# Tuning a minibinder against a Bacteroidota lipid-binding hydrolase

The binder covers a patch of strands and loops on its target, a lipid-binding hydrolase from Bacteroidota. This surface mixes aromatic and aliphatic side chains with charged groups and exposed backbone.

Target sequence: MRKYVSMILFVALATLAFSSCDPETDEKPGGTKVEKMAGFWDVTIDAINADGTVKTKDPEGVGTVSMLTYNTVENVDNRMWIKLPKKGAFLQMHLIVPVNYGAKTFSCEATKYIYNSNTAGNVTITDGKVLLGQGHNLHGLPTDSIVFNAVFNDDPNNLTYRIAGIRHSGFTE

Starting binder, 67 residues: MTAVRLPDGEEIPAVVKYKRKNGIVNAYIYDDEDRKFSEDTLRFIREEIKAKVPGAKEVNLFVQKLQ

Computed backbone of the complex, before any changes:
């Protein structure tokens, strides 16, 4: 009667597989190495003066855009990807930046960036930081924020841009 | 959030979720370029994820579009 044992084992495996009591876990038990700096961000892009005051709000007319930060495939704590998706002709960037994970800061000097799979000019990022719980979402609740300044060598306007925003919490809040 | 590598070496953002009991991996890759991945590319990505996740038996791949 090996059939009974096989059928019982199959039913037990099917029952376990059917069970919704085994919730999805993300990859993060043990985590990704820049987990607290990684994610989706809703950011605005302004031009700023040398003293940090706003020169021109949203000079490219893009409004609030999604930005991504994420681990490299090597999953190390000293660098991450930044991607500003294509939303207008100029302010796309995709590059790896050095990270100080303990301080939650990032910066780079004259670093080449990818633009639609082509090598574009370079970008200098200054004063990059993730501020845990120091932003506010649309409901006024604390959330993480991100900010950095960027200068692009191929910018015909020679502007300094401030990219700043909050961690994406959902679409319709 | 991590990365997955495409056949051309590009690293794109992904979230990988794993059901412990049945070896199913759900991977969400995020594409802002409105590109169509060939079946060969999707297979490549699934095999890369499967190789990195211990105990993975099946990878369900979901392409998410960024707004």
């Amino acid at each position: 009667m090996r059939k009974y044992v096989s059928m019982i084992l199959f039913v037990a495996l099917a029952t376990l597989a059917f069970s919704s009591c085994d919730p999805e876990t993300d990859e993060k038990p043990g985590g990704t190495k820049v987990e607290k700096m990684a994610g989706f961000w809703d950011v605005t892009i302004d031009a700023i003066n040398a003293d940090g005051t706003v020169k021109t709000k949203d000079p490219e007319g893009v409004g609030t855009v999604s930005m991504l930060t994420y681990n490299t495939v090597e999953n190390v704590d000293n660098r991450m990807w930044i991607k500003l998706p294509k939303k207008g002709a100029f302010l796309q960037m995709h590059l790896i930046v050095p990270v100080n994970y303990g301080a939650k800061t990032f910066s780079c000097e004259a670093t080449k960036y990818i633009y639609n799979s082509n090598t574009a000019g370079n970008v200098t990022i200054t004063d990059g930081k993730v501020l845990l719980g120091q932003g506010h979402n649309l409901h006024g609740l604390p959330t993480d924020s991100i900010v950095f300044n960027a200068v692009f060598n191929d910018d015909p306007n020679n502007l300094t841009y401030r990219i700043a925003g909050i961690r994406h919490s959902g679409f319709t809040e | 959030m991590t990365a997955v590598r495409l056949p051309d070496g590009e690293e794109i953002p992904a979230v990988v979720k794993y059901k412990r009991k049945n070896g199913i991996v759900n991977a969400y890759i995020y594409d802002d370029e409105d590109r169509k991945f060939s079946e060969d590319t999707l297979r490549f990505i699934r095999e890369e994820i499967k190789a990195k996740v211990p105990g993975a038996k099946e990878v369900n791949l979901f392409v998410q579009k960024l707004q």

All structures and outcomes here are model predictions, and experiments might tell a different story. Each variant is built on, and compared with, the best design so far, called the reference.

## Q to I at position 64

What does a hydrophobic residue do on the binder's fourth strand?

Prediction: The variant ranks higher and becomes the reference. Neither side chain holds a steady target contact. The binder shifts, its K19 and K21 leaving target E24 and D22, but the contacts do not explain the gain.

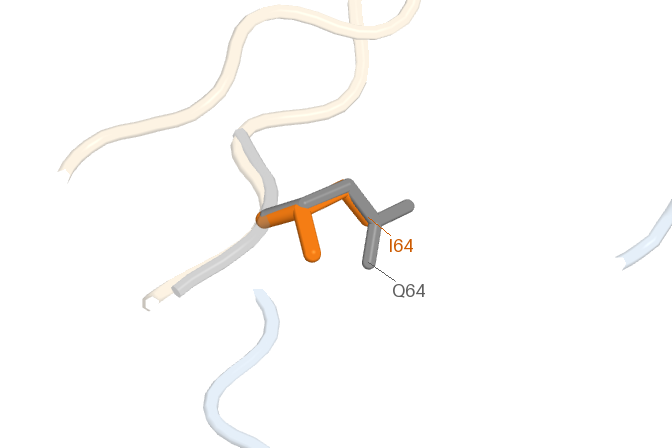
Q to I at position 64, with no target residue near enough to draw; close-ups show old side chains gray, new ones orange and target residues blue. Only one of the repeated predictions is pictured each time, with dashes for its possible hydrogen bonds; the discussion ignores those that don't recur across predictions.

## M to R at position 1, R to K at 5, F to L at 62, K to E at 65

How do changes near both ends fare?

Prediction: This variant ranks far lower. Binder R1 keeps the backbone hydrogen bond to target N71 and the contact with F40, but loses methionine's packing on G39 and Y70. Binder K5 lacks arginine's salt bridge to target E74. Either loss could matter; positions 62 and 65 make no steady target contact.

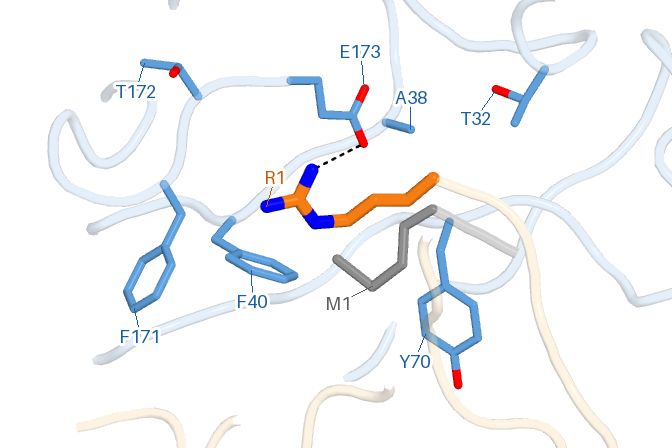
M to R at position 1, near target F40 and Y70.

## T to E at position 2, R to Y at 35, E to Y at 39, F to I at 62

Are an early acid and new tyrosines useful?

Prediction: Together the mutations are expected to hurt. Binder E2 gains a salt bridge to target K28, Y35 removes a positive charge beside target K83, and I62 meets target L16. These look favorable, so the contacts leave the decline unexplained.

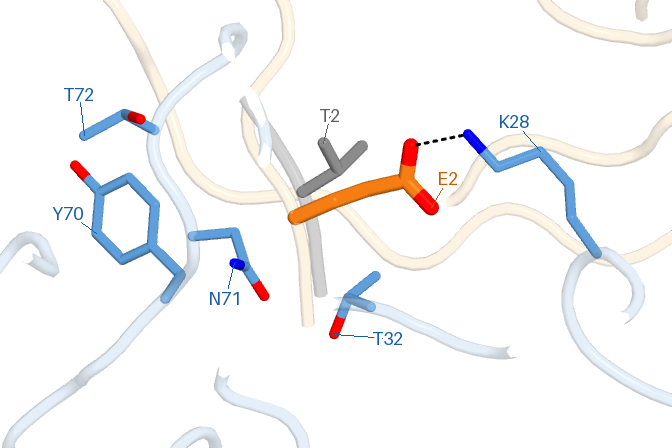
T to E at position 2, near target K28, T32 and N71.

## E to I at position 11

Can the second strand trade an acid for a hydrocarbon?

Prediction: The mutation is expected to hurt greatly. Binder E11 hydrogen-bonds to target W81 and the backbone of V73. Isoleucine keeps the backbone link to target Y70 and packs on Y70 and V73, but cannot form those side-chain bonds. They probably outweigh any repulsion between glutamate and nearby target E74.

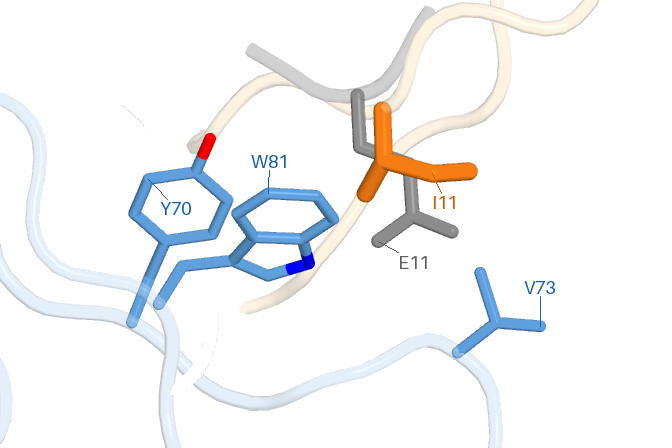
E to I at position 11, beside target Y70, V73 and W81.

## A to G at position 3, V to R at 15

What follows from shrinking one strand residue and enlarging another?

Prediction: The pair ranks higher and is carried forward. Binder G3 gives up alanine's packing on target Y70, T72 and V73 for a backbone hydrogen bond to N71, perhaps because the chains can approach more closely. Binder R15 replaces packing on target T172 with a salt bridge to E35 and a hydrogen bond to the F171 backbone. Either mutation could be responsible.

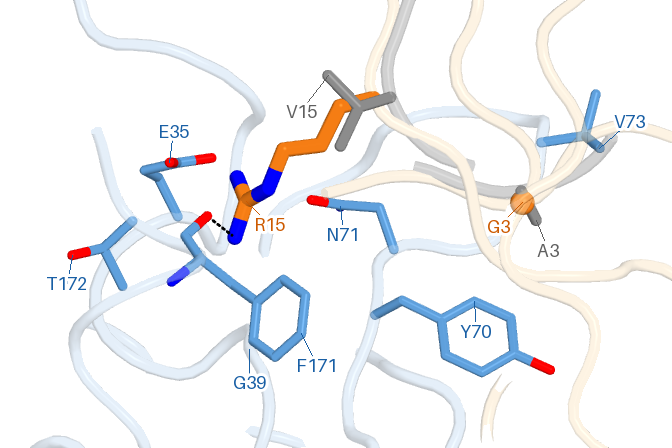
A to G at position 3 and V to R at 15, with target E35, N71 and F171.

## K to E at position 17, P to G at 54, I to N at 64, Q to N at 67

How does a set that includes a charge reversal fare?

Prediction: It ranks lower. Binder K17 packs on target E24 and pairs with D26, whereas glutamate does neither, plausibly repelled by this acidic loop. Binder Y18 also loses its backbone bond to target T25. The other mutated positions have little target contact.

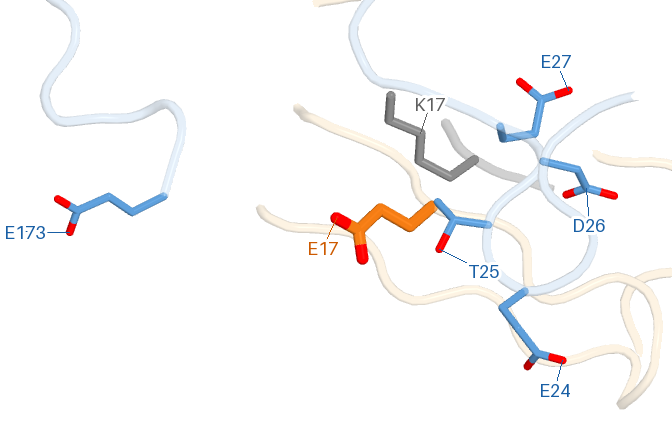
K to E at position 17, by target E24, D26 and E27.

## T to I at position 2, E to D at 39

What do a greasier first strand and a shorter helix acid bring?

Prediction: A far lower rank results. Binder T2 hydrogen-bonds to the target T72 backbone, while isoleucine only grazes T32, Y70 and N71 in this pose. Position 39 has no steady target contact, though aspartate might weaken the helix. The two effects cannot be separated.

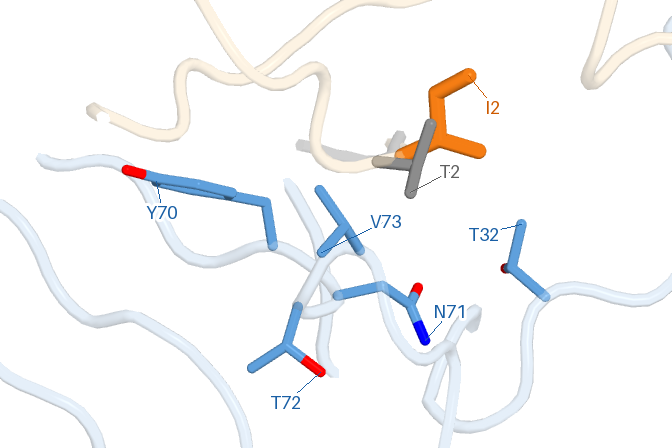
T to I at position 2, near target T32, N71 and T72.

## V to I at position 4, E to Q at 11, K to P at 17, V to M at 53

How are an amide and a strand proline received?

Prediction: The combination is expected to hurt. Binder Q11 preserves glutamate's hydrogen bonds, so suspicion falls elsewhere. Binder P17 loses target E24 and D26 and may distort the strand, as neighboring Y18 again releases target T25. Binder M53 also loses valine's packing on target E27.

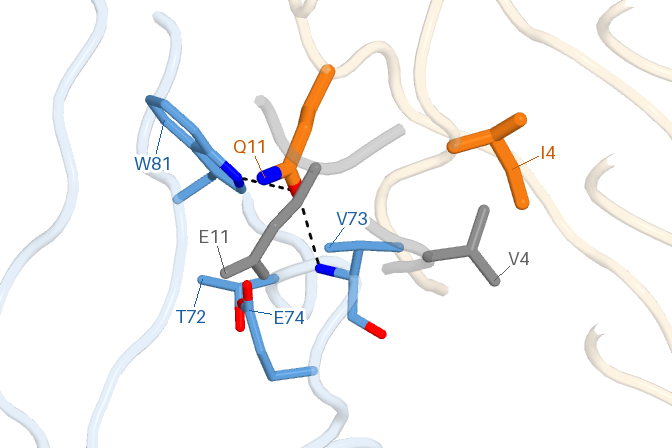
E to Q at position 11 and V to I at 4, near target V73, E74 and W81.

## R to Y at position 5, R to K at 20, D to N at 32, R to A at 35

What happens with fewer charged side chains?

Prediction: The variant ranks far lower, and the model cannot place it reliably. The mutations remove the charges behind salt bridges from binder R5 to target E74 and from binder D32 to target K83, a plausible but unisolated cause.

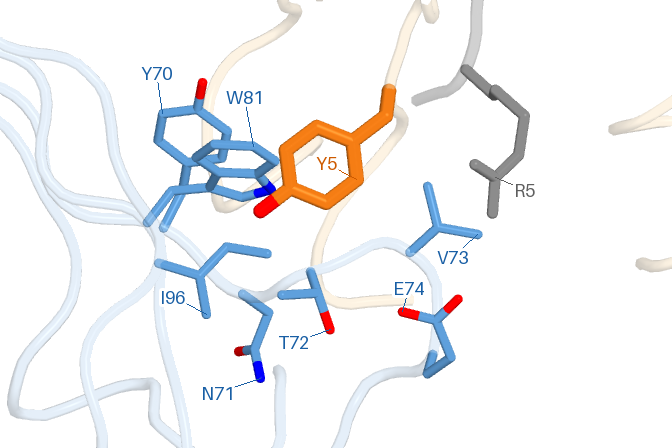
R to Y at position 5, overlaid on the reference pose near target V73 and E74.

## G to E at position 3, E to T at 33

Can an acid move from a loop to the first strand?

Prediction: This is expected to hurt badly, and the binding pose is uncertain. Glutamate may crowd the spot where binder G3 bonds to the target N71 backbone, while threonine cannot replace binder E33's salt bridge to target K83.

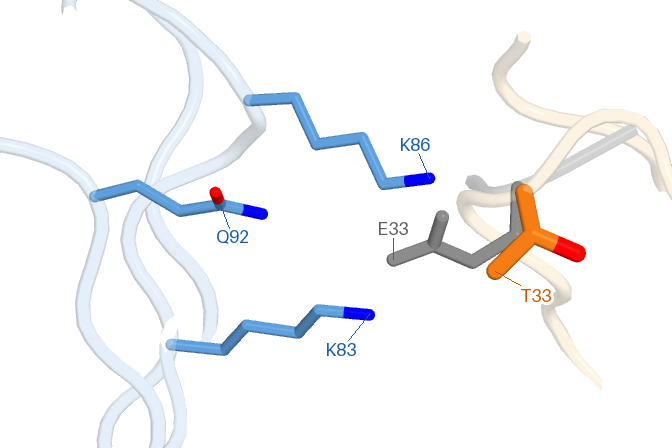
E to T at position 33, overlaid on the reference pose near target K83 and K86.

## V to I at position 4, E to K at 10, R to K at 15, L to K at 66

How does a lysine-rich variant compare?

Prediction: It ranks much lower, with no dependable pose. In the reference, binder R15 engages target E35 and F171, and binder L66 rests on target F40. Lysine may copy neither arginine's hydrogen-bonding geometry nor leucine's nonpolar packing.

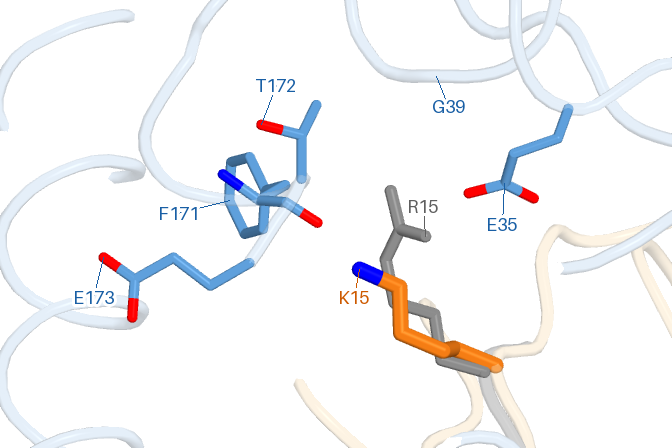
R to K at position 15, overlaid on the reference pose near target E35 and F171.

## T to I at position 2, Y to F at 30, K to D at 36, K to L at 52

What does isoleucine at position 2 do in different company?

Prediction: The set ranks higher and becomes the reference. Binder I2 loses threonine's hydrogen bond but now packs against target T32, N71, V73 and N75, suggesting that its fit depends on context. Binder F30 keeps tyrosine's contacts with target F40 and F171. Binder L52 has less contact with target V73 than lysine, and D36 has no steady partner. No single mutation can take the credit.

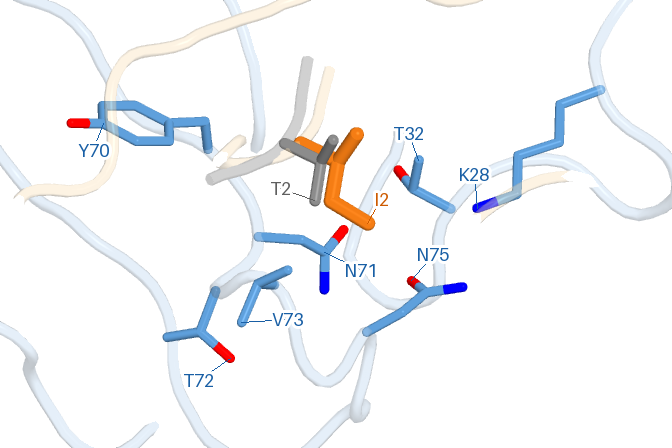
T to I at position 2, among target T32, N71, V73 and N75.

## M to L at position 1, G to D at 3, E to K at 11, E to D at 47

Do the first two strands tolerate several changes at once?

Prediction: The variant ranks far lower and has no trustworthy pose. Binder M1, G3 and E11 all engage the target stretch from Y70 to V73. Aspartate may crowd it, and lysine cannot accept glutamate's hydrogen bonds.

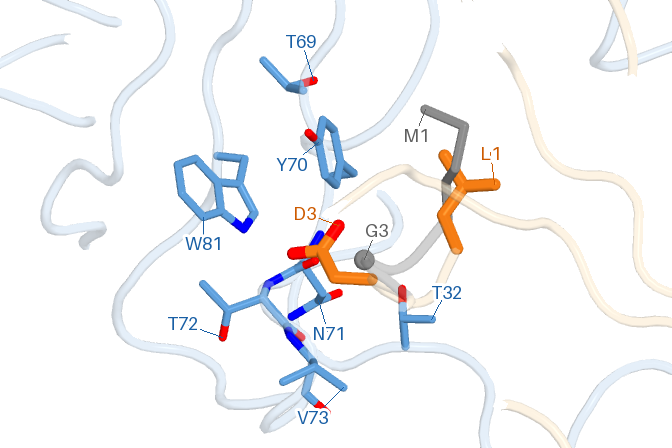
M to L at position 1 and G to D at 3, overlaid on the reference pose near target Y70 and N71.

## E to K at position 33

What does reversing one loop charge do?

Prediction: The reversal is expected to hurt. Binder K33 exchanges the salt bridge to target K83 for a hydrogen bond to S117. Binder E10 picks up K83 in the shifted pose, apparently without making up the loss.

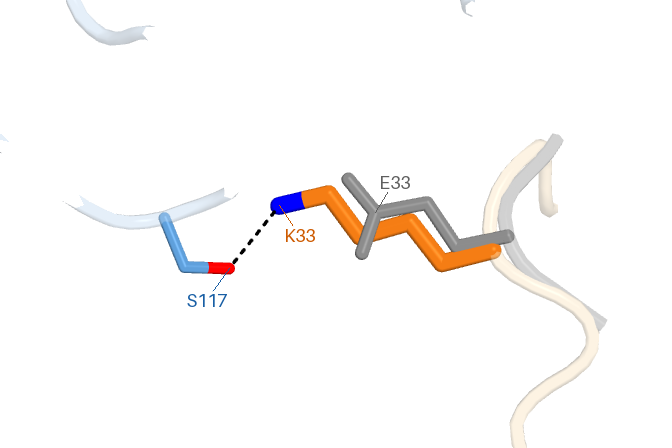
E to K at position 33, with target S117.

## L to H at position 61

Does a polar ring matter on the fourth strand?

Prediction: The rank is essentially unchanged, and the reference stays. Neither residue steadily touches the target, which may explain the tolerance.

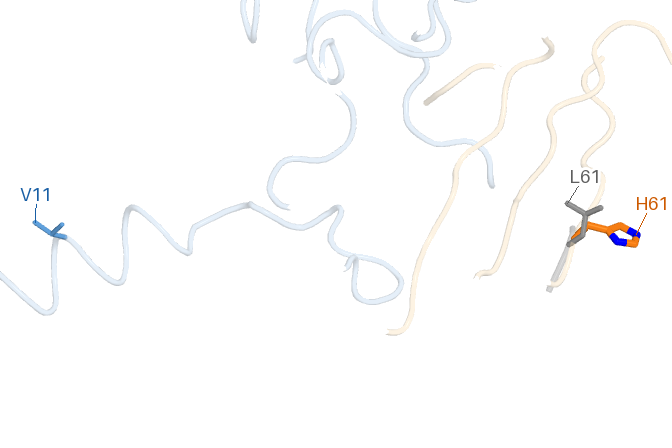
L to H at position 61, near target V11.

## E to D at position 11, Y to F at 18, F to L at 30, E to D at 58

Are smaller, related side chains enough?

Prediction: They rank lower as a group. Binder D11 still packs on target V73 and W81 but seems too short to hydrogen-bond with them. Binder L30 loses the aromatic contacts with target F40 and F171, and F18 lacks the earlier backbone bond to target D26. Any of these could contribute.

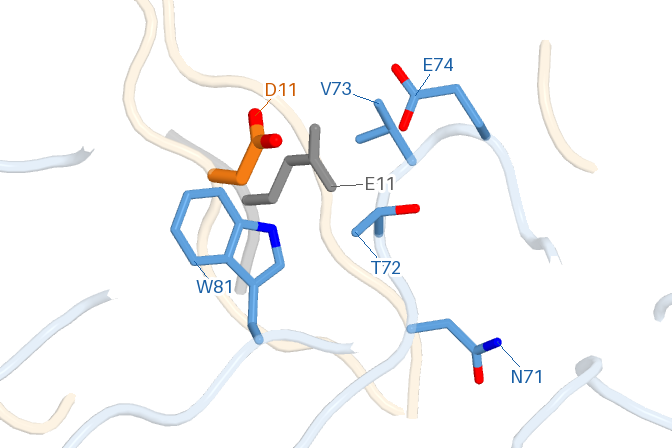
E to D at position 11, beside target V73 and W81.

## R to H at position 20

What does histidine do in this binder loop?

Prediction: The variant ranks about level, and the reference is kept. In the reference, binder R20 forms a salt bridge to target D26, whereas histidine only brushes target P23 and T25. That bridge appears dispensable.

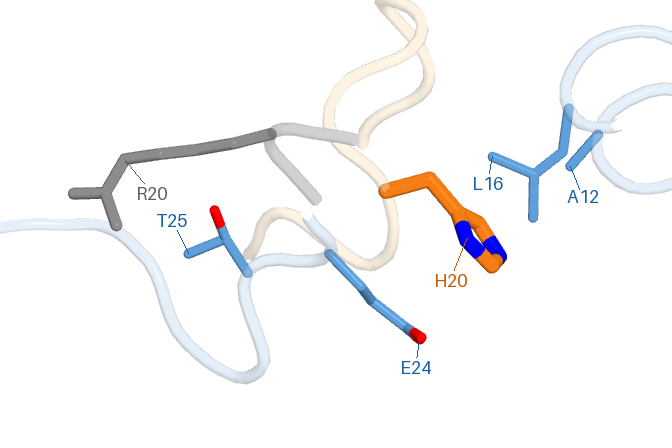
R to H at position 20, near target E24 and T25.

## What this target wants from a binder

The best design ranks far higher than the start and has a confidently predicted interface. It carries I2, G3, R15, F30, D36, L52 and I64.

Final binder: MIGVRLPDGEEIPARVKYKRKNGIVNAYIFDDEDRDFSEDTLRFIREEIKALVPGAKEVNLFVIKLQ

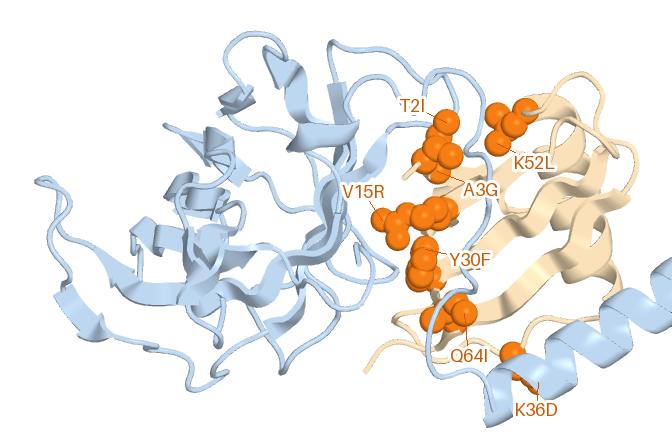
The final complex, with the target pale blue, the binder pale orange and changed side chains as orange spheres.

The predictions favor a close fit along target Y70 to V73. Binder M1 packs on Y70, binder G3 bonds to the N71 backbone, and isoleucine at position 2 can pack alongside, depending on context. Binder position 11 favors a long hydrogen-bond acceptor, such as glutamate, that reaches target V73 and W81.

Target F40 and F171 suit nonpolar partners, supplied by binder F30, I64 and L66. Around them, the models favor binder R5 opposite target E74 and acids at binder positions 32 and 33 opposite target K83. Binder R15 is retained, though its earlier contacts do not persist in the final model.

The clearest things to avoid, each tested alone, are isoleucine at binder position 11 and lysine at 33. Combined mutations also argue against acids at position 3, glutamate or proline at 17, and losing the ring at 30.